Mutational variants of a minibinder against a Hymenobacter GrpB family protein

The target is a GrpB family protein from Hymenobacter.

Target sequence: MHESNPHWAADFQALARVLSSALDGLKVAIAHVGSTAVPGLAAKPIIDLDLAYAPAVPWAALPAALTPLGYVHVGDQGLAGREVFKRPGGGPPHPVLDRIVHHLYACPANGAEYQRHVQFRDFLRHDEPTRRRYEALKRQLAAEARQDAKRYAALKQVRARAFVAEVLEQAQRQRGGPAPRGTGQPLTP

Starting binder sequence: SDMSEEELEELKEEIKELLAEVQAMIQKLLKMFKRLERAKDAGEPDPKLQRKFKKLLKKYKKVDAKYLKKLRKYNIATGDDDPQ

Co-folded model of the target and the binder:
Amino acid sequence: MHESNPHWAADFQALARVLSSALDGLKVAIAHVGSTAVPGLAAKPIIDLDLAYAPAVPWAALPAALTPLGYVHVGDQGLAGREVFKRPGGGPPHPVLDRIVHHLYACPANGAEYQRHVQFRDFLRHDEPTRRRYEALKRQLAAEARQDAKRYAALKQVRARAFVAEVLEQAQRQRGGPAPRGTGQPLTP
Amino acid sequence: SDMSEEELEELKEEIKELLAEVQAMIQKLLKMFKRLERAKDAGEPDPKLQRKFKKLLKKYKKVDAKYLKKLRKYNIATGDDDPQ
């Protein structure tokens, strides 16, 4: 893991500019998600992007727009509700897409996976204690994997996903329930 | 995995052929989509092209599903299914 790098936001913007041009005329939002989207959070230097497409966008329009950039649709990779695009070796070179290491996902804009990505990102942006807990979890998983990248990814897929679910469930209880403190603060619906 | 090296190589070749077919259909669909969008912008809808687009889109979905199924099988068998 690397310390938070302020250049990650600029890397996202460079990627988003290329993708936005390719997706022009399609109702697709481009979101910076994952740990590099959270200032002050240590992360691998990999930019995670979600292409959140509106229901009216036909699926084939996404690979059709992305193929000239060298992307190939590779399925959901075992996680329903989001699709993965990769640039395999031997495709057309691109000065931005080759320079910036990234993961590209496509999600229905009204889908649960996209909403979870954005909600978790937004929560970590505002809640330093949870940001520290998530960082500590990732360091623990890296140590358990003993430098085996495949083992780390398997641990992260299970443990980090459970952590996200716990955090978002807790946030929903705090938002939707009465304040337990009785401090005189108004309750939020 | 239960697959021999020969079976893996055959599957790999099937995947390459399916991907090439998918990519060719994507290029045709992109061209048809651009023509349909220009016609819409000009106020001159083209229902014949729209029907051809929908027909090719249906075929694309079938071939794409077959490609993805075989790709997943190959990646599981080789340990290369890496969703990270």

Every structure and effect reported here comes from a computed prediction of the complex, and none has been measured.

Variant 1 combines p.Leu19Ala in the binder's first helix with p.Asp80Tyr in its C-terminal loop. The pair greatly weakens predicted affinity for the target. In the starting design, which is the parent sequence for this comparison, Leu19 rests against target Val72 and Asp80 only grazes target Lys150. The variant cannot be placed reliably on the target, so its contacts are unknown. Shortening leucine to alanine plausibly removes a useful hydrophobic contact, but the effect cannot be separated from that of the new tyrosine. Neither mutation is kept.

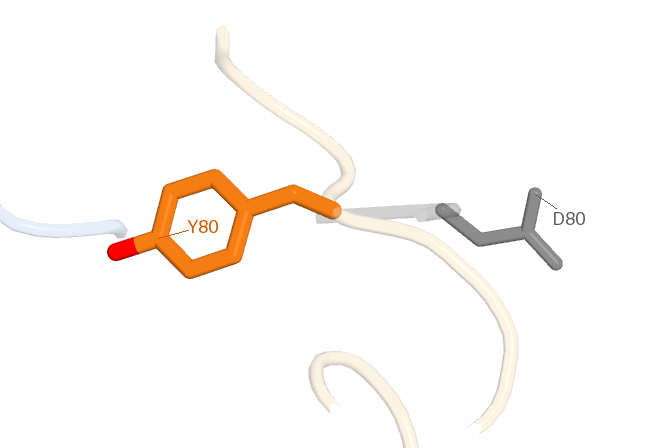
Close-up of p.Asp80Tyr, with the old side chain gray and the new one orange; target residues are blue in close-ups, though none is near enough to be drawn here. In every panel, a dashed line is a polar contact in that particular model; some don't hold up in repeat predictions, and the text doesn't count them.

Variant 2 carries p.Tyr67Glu in the second helix, which renders the modelled binder far less sticky toward the target. Tyr67 lightly touches the target strand formed by Val72, His73 and Val74, whereas the glutamate version has no dependable docked position. A shorter, negatively charged side chain may be a poor partner for this partly hydrophobic strand, where it would have to give up some of its water. The parent sequence stays as it is.

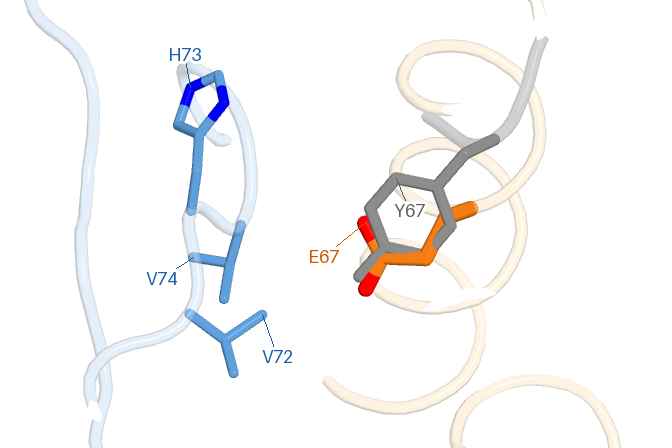
The binder mutation p.Tyr67Glu beside target Val72, His73 and Val74.

Variant 3 introduces p.Pro83Glu in the C-terminal loop, and the predicted consequence is roughly preserved binding. Pro83 lies against target Gln77, while the glutamate merely brushes target Gln77 and Gly78. Neither the proline ring nor its contact seems essential in this background, and a charged side chain can probably stay hydrated here. With no gain, the mutation is set aside.

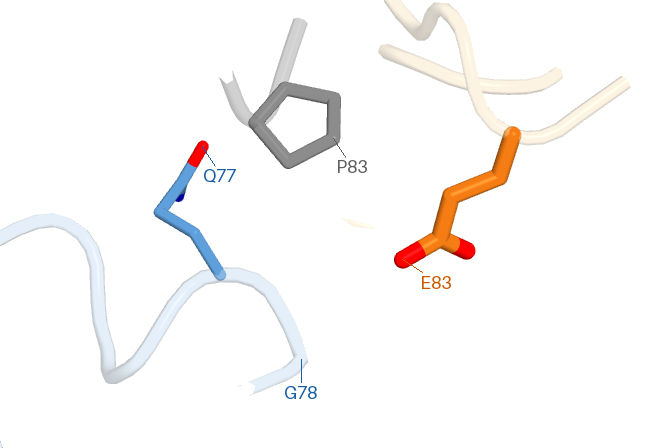
View of p.Pro83Glu with target Gln77 and Gly78, the old binder superimposed on the new pose.

Variant 4, the p.Gln84Leu form of the binder, is predicted to grip the target more tightly. Gln84, the binder's C-terminal residue, makes a backbone hydrogen bond to target His103 and leans on target Ala153. Leucine instead packs against His103, and the backbone hydrogen bond from binder Gly79 to target Lys150 also disappears. A nonpolar side chain against the histidine may be worth more than the hydrogen bonds given up, since water competes well for such bonds near a chain end. This variant becomes the parent sequence.

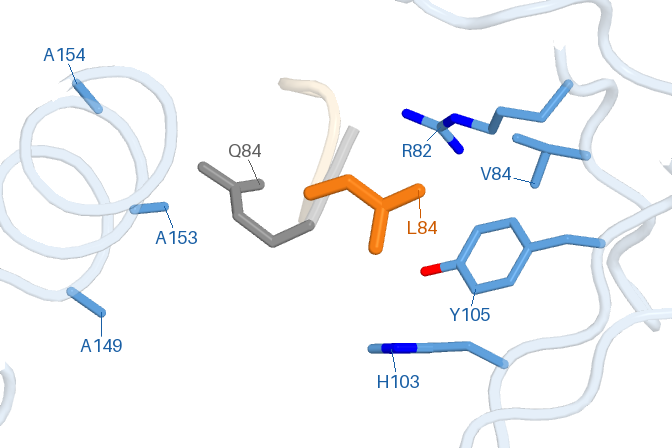
The site of p.Gln84Leu among target residues including His103, Tyr105 and Ala153.

Variant 5 pairs p.Phe33Tyr in the first helix with p.Tyr67Arg in the second. Checked in silico, it looks like a large upgrade. Tyr33 sits against target Leu26 and Pro58 just as the phenylalanine does. In the current parent, Tyr67 hydrogen bonds to the backbone of target His73, and Arg67 keeps that bond. The partners are thus unchanged and do not explain the size of the gain. Arginine's long reach and multiple donor groups could suit a backbone carbonyl, and tyrosine adds a polar tip while keeping the ring, but neither mutation can be credited alone. Both are carried into the parent sequence.

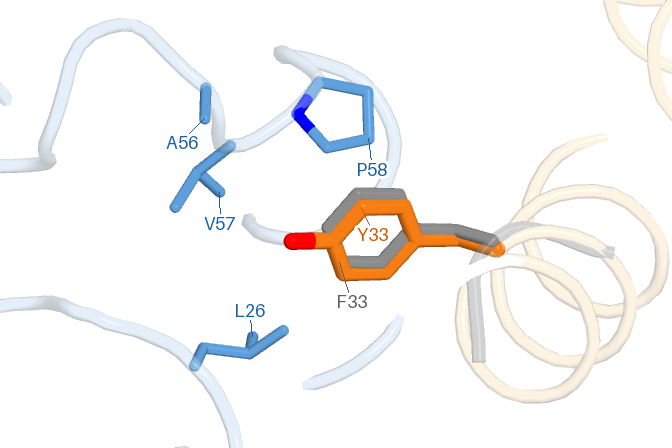
Close-up of p.Phe33Tyr with target Leu26, Ala56, Val57 and Pro58.

Variant 6 has p.Leu30Met and p.Tyr33Ser, both in the first helix, and its computed affinity is lower than that of the parent sequence. Met30 retains the leucine's contacts with target Ala61 and Ala64. Ser33, however, gives up target Leu26 and Pro58 and finds no lasting partner. Losses spread along the binder helix: Gln23 leaves target Thr67, Gln27 loses its hydrogen bond to the backbone of target Ala64, and Leu29 leaves target Ala60. The ring at position 33 may help seat the whole helix, although the methionine could also contribute to the decline. Both mutations are dropped.

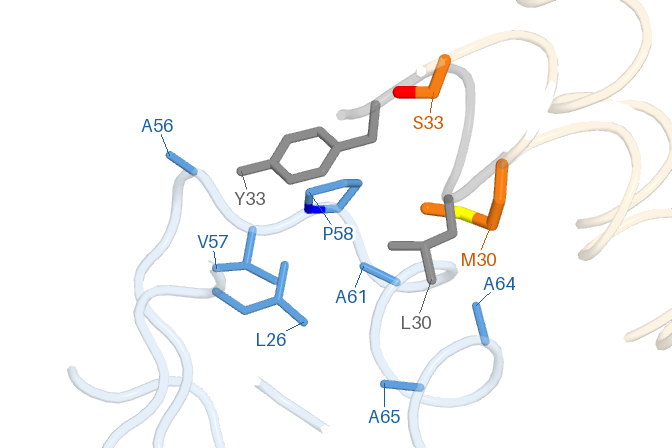
The mutations p.Leu30Met and p.Tyr33Ser with nearby target residues, including Leu26, Pro58, Ala61 and Ala64.

Variant 7 is p.Pro83Leu, a mutation that weakens predicted affinity for the target. In the present parent, this loop proline nestles against target Val72, Lys86 and Pro88, and leucine holds none of those contacts. Greater hydrophobicity is of little use if the side chain does not settle on a surface. The earlier tolerance of glutamate comes from a parent in which the proline sits differently, so its compact shape may matter more in this arrangement of the loop. Pro83 stays.

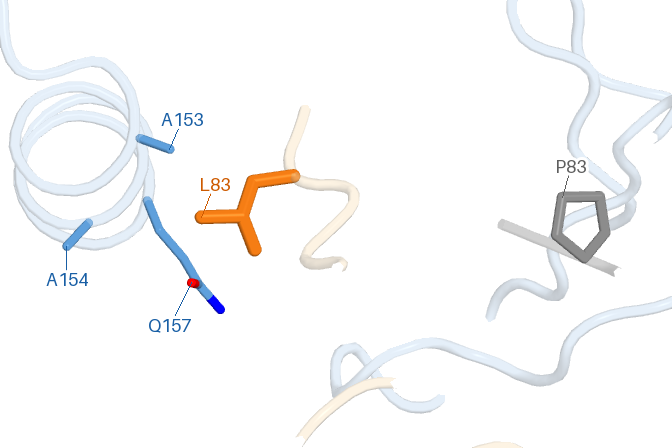
View of p.Pro83Leu with target Ala153, Ala154 and Gln157, the old binder overlaid on the new pose.

Variant 8, the p.Arg67Gln form, is expected to hold the target far less tightly. Arg67 hydrogen bonds to the backbone of target His73, and with glutamine no trustworthy bound arrangement emerges. Glutamine can also donate hydrogen bonds, so that ability alone seems insufficient. Both glutamine and glutamate are shorter than tyrosine and arginine, which suggests that reach to the target strand matters. The parent sequence keeps Arg67.

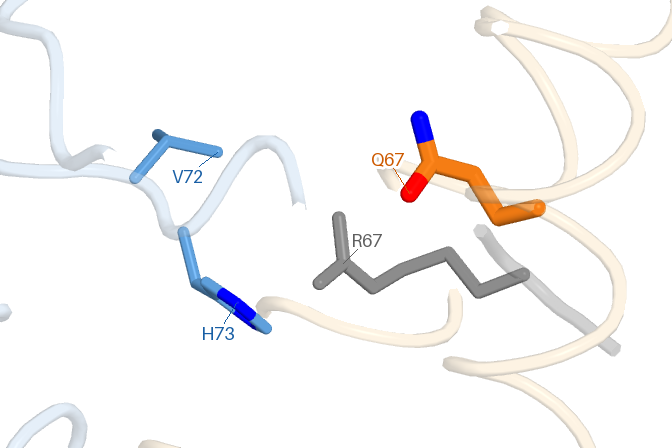
The binder mutation p.Arg67Gln next to target Val72 and His73.

Variant 9 joins p.Arg67Leu in the second helix to p.Asp81Tyr in the loop. On computation, it looks like a severe downgrade. The mutations remove the groups that form the hydrogen bond from Arg67 to target His73 and the salt bridge from Asp81 to target Lys86, and the variant's position on the target is too uncertain to read new contacts. Leucine has neither long reach nor a side-chain donor, which fits the pattern at position 67, but the tyrosine may share the blame. Neither is retained.

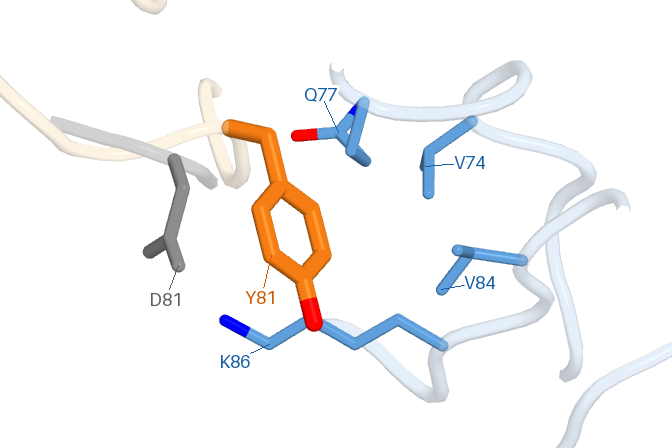
Close-up of p.Asp81Tyr with target Val74, Gln77, Val84 and Lys86.

For variant 10, p.Leu30Ser, predicted affinity falls below that of the parent sequence. Leu30 covers Ala61 and Ala64 on a target helix, while serine only skims Ala64. Binder Gln27 also loses its hydrogen bond to the backbone of that alanine. Alanines offer a low, nonpolar surface, so the binder probably has to supply the bulk that closes the gap, and a small polar residue cannot. Leu30 remains.

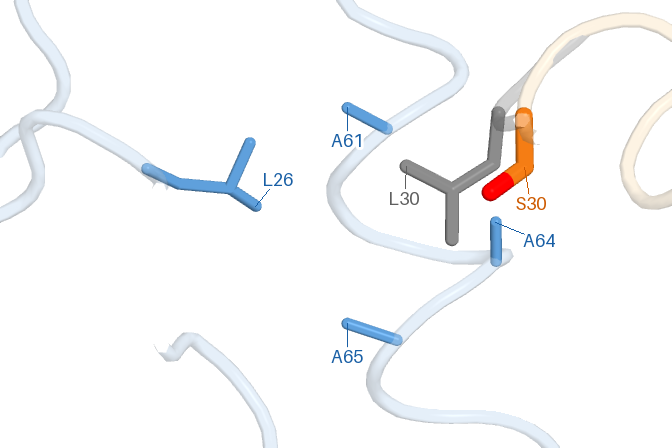
The site of p.Leu30Ser facing target Leu26, Ala61, Ala64 and Ala65.

Variant 11 is p.Tyr33Ile, which sharply weakens modelled affinity. Isoleucine still meets target Pro58 but no longer reaches target Leu26. As in variant 6, binder Gln23, Gln27 and Leu29 lose their respective contacts with target Thr67, Ala64 and Ala60, and here the losses follow from position 33 alone. Hydrophobic character is apparently not enough, and a broad aromatic ring seems to be what spans the patch. The contacts do not explain why isoleucine fares worse than the serine-containing pair. Tyr33 is kept.

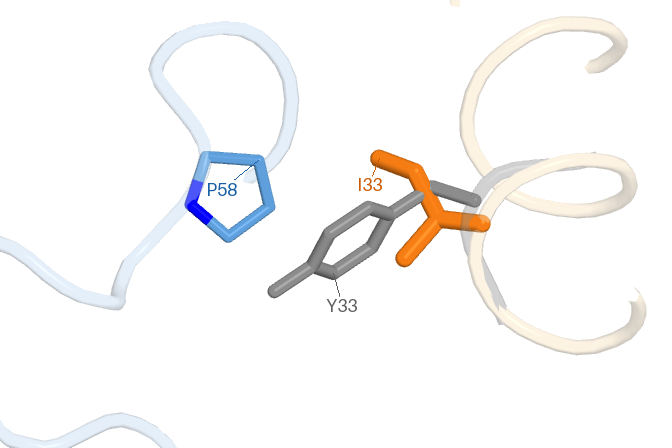
View of p.Tyr33Ile with target Pro58, the old binder superimposed on the new pose.

In variant 12, p.Asp81Leu leaves the binder about as sticky as before in the prediction. The salt bridge to target Lys86 is gone, and the leucine makes no persistent contact. Its loop neighbours pick up contacts, Asp82 with target Lys86 and Pro83 with target Ala153. Either these compensate or the salt bridge is worth little, as is common for charge pairs exposed to water. This also hints that losing the aspartate is not the main problem in variant 9. The parent sequence is unchanged.

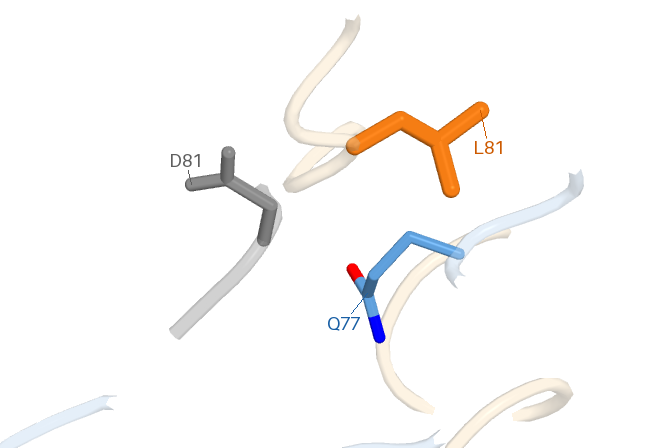
The mutation p.Asp81Leu near target Gln77, with the old binder laid over the new pose.

Variant 13 places p.Ile26Thr in the first helix, and the computed consequence is strengthened binding. Ile26 contacts target Pro63 and Ala64, whereas Thr26 contacts target Ala60 and Ala64. Threonine keeps isoleucine's branching near the backbone but is smaller, which may let the binder helix fit more comfortably against these alanines. No hydrogen bond to the target appears for the new hydroxyl, so shape is the likelier explanation. The mutation joins the parent sequence.

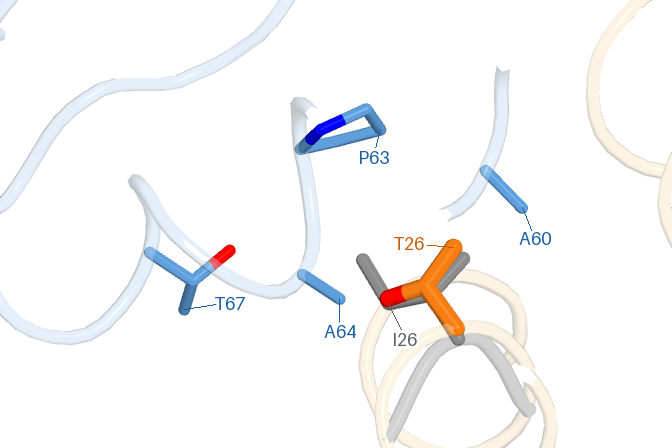
Close-up of p.Ile26Thr with target Ala60, Pro63, Ala64 and Thr67.

Variant 14, the form with p.Tyr60His in the second helix and p.Leu84Ala at the C-terminus, is predicted to grip the target much less tightly. Binder Tyr60 hydrogen bonds to target Trp59 and presses against both that residue and target Ala60. Histidine keeps only the alanine contact. Leu84 by now makes just glancing contacts with target His103, Tyr105, Ala153, Lys156 and Gln157, and Ala84 has no stable partner. Losing the tryptophan interaction looks like the greater cost, perhaps because histidine is too short to reach, but the two effects are not isolated. Both mutations are discarded.

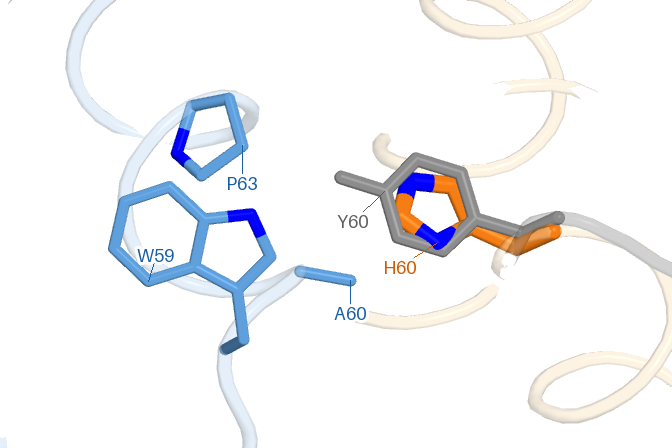
The binder mutation p.Tyr60His beside target Trp59, Ala60 and Pro63.

Variant 15 carries p.Asp82Phe in the loop, and checked in silico it looks like a wash. Asp82 lies at the fringe of target Gln77 and Lys86, while phenylalanine settles against target Pro88. Aromatic rings often pair well with proline, but this contact brings no clear benefit, possibly because the rest of the ring stays exposed or the loop is mobile. The mutation is not adopted.

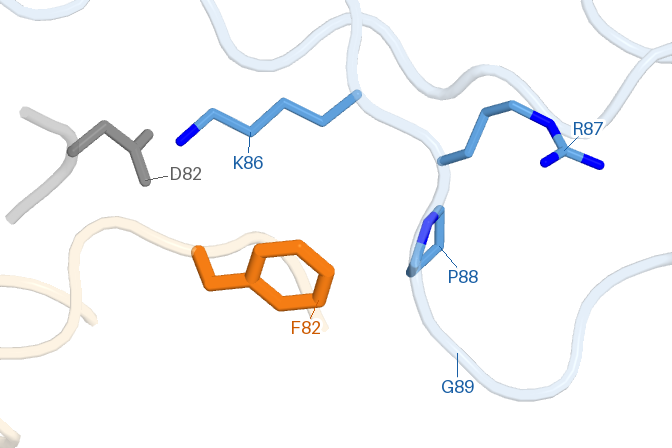
View of p.Asp82Phe with target Lys86, Arg87, Pro88 and Gly89, the old binder overlaid on the new pose.

The best design overall is variant 13, which carries p.Ile26Thr, p.Phe33Tyr, p.Tyr67Arg and p.Gln84Leu. Its predicted binding is far better than that of the starting design, and its interface is modelled with confidence.

Final binder sequence: SDMSEEELEELKEEIKELLAEVQAMTQKLLKMYKRLERAKDAGEPDPKLQRKFKKLLKKYKKVDAKRLKKLRKYNIATGDDDPL

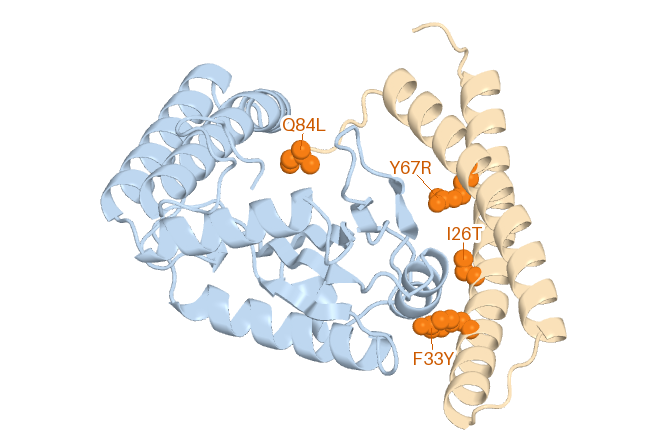
The whole final complex, with the target pale blue, the binder pale orange and the side chains that differ from the start shown as orange spheres.

The predictions favor a binder whose two helices cover the target's nonpolar surface from Pro58 to Ala64 and its strand from Val72 to Gly75. On the binder's first helix, side-chain size appears to matter position by position. Threonine is preferred over isoleucine at 26, a bulky nonpolar residue such as leucine suits 30, and an aromatic ring at 33 spans target Leu26 and Pro58. Binder Gln23, Gln27, Leu29 and Phe53 add contacts around these positions but are not themselves varied.

On the second helix, the predictions favor a long hydrogen-bond donor at 67 that reaches the backbone of target His73, with arginine in the best design. They also support keeping Tyr60 against target Trp59 and, on the first helix, Leu19 against target Val72, though the evidence for both comes from paired mutations. Binder Leu68 and Leu71 provide further nonpolar cover for the strand.

In the binder's C-terminal loop, leucine is favored over glutamine at 84 and proline over leucine at 83, while leucine at 81 or phenylalanine at 82 changes little. The substitutions to avoid, on these predictions, are shorter side chains such as glutamate or glutamine at 67, a nonaromatic residue at 33 and a small polar residue at 30.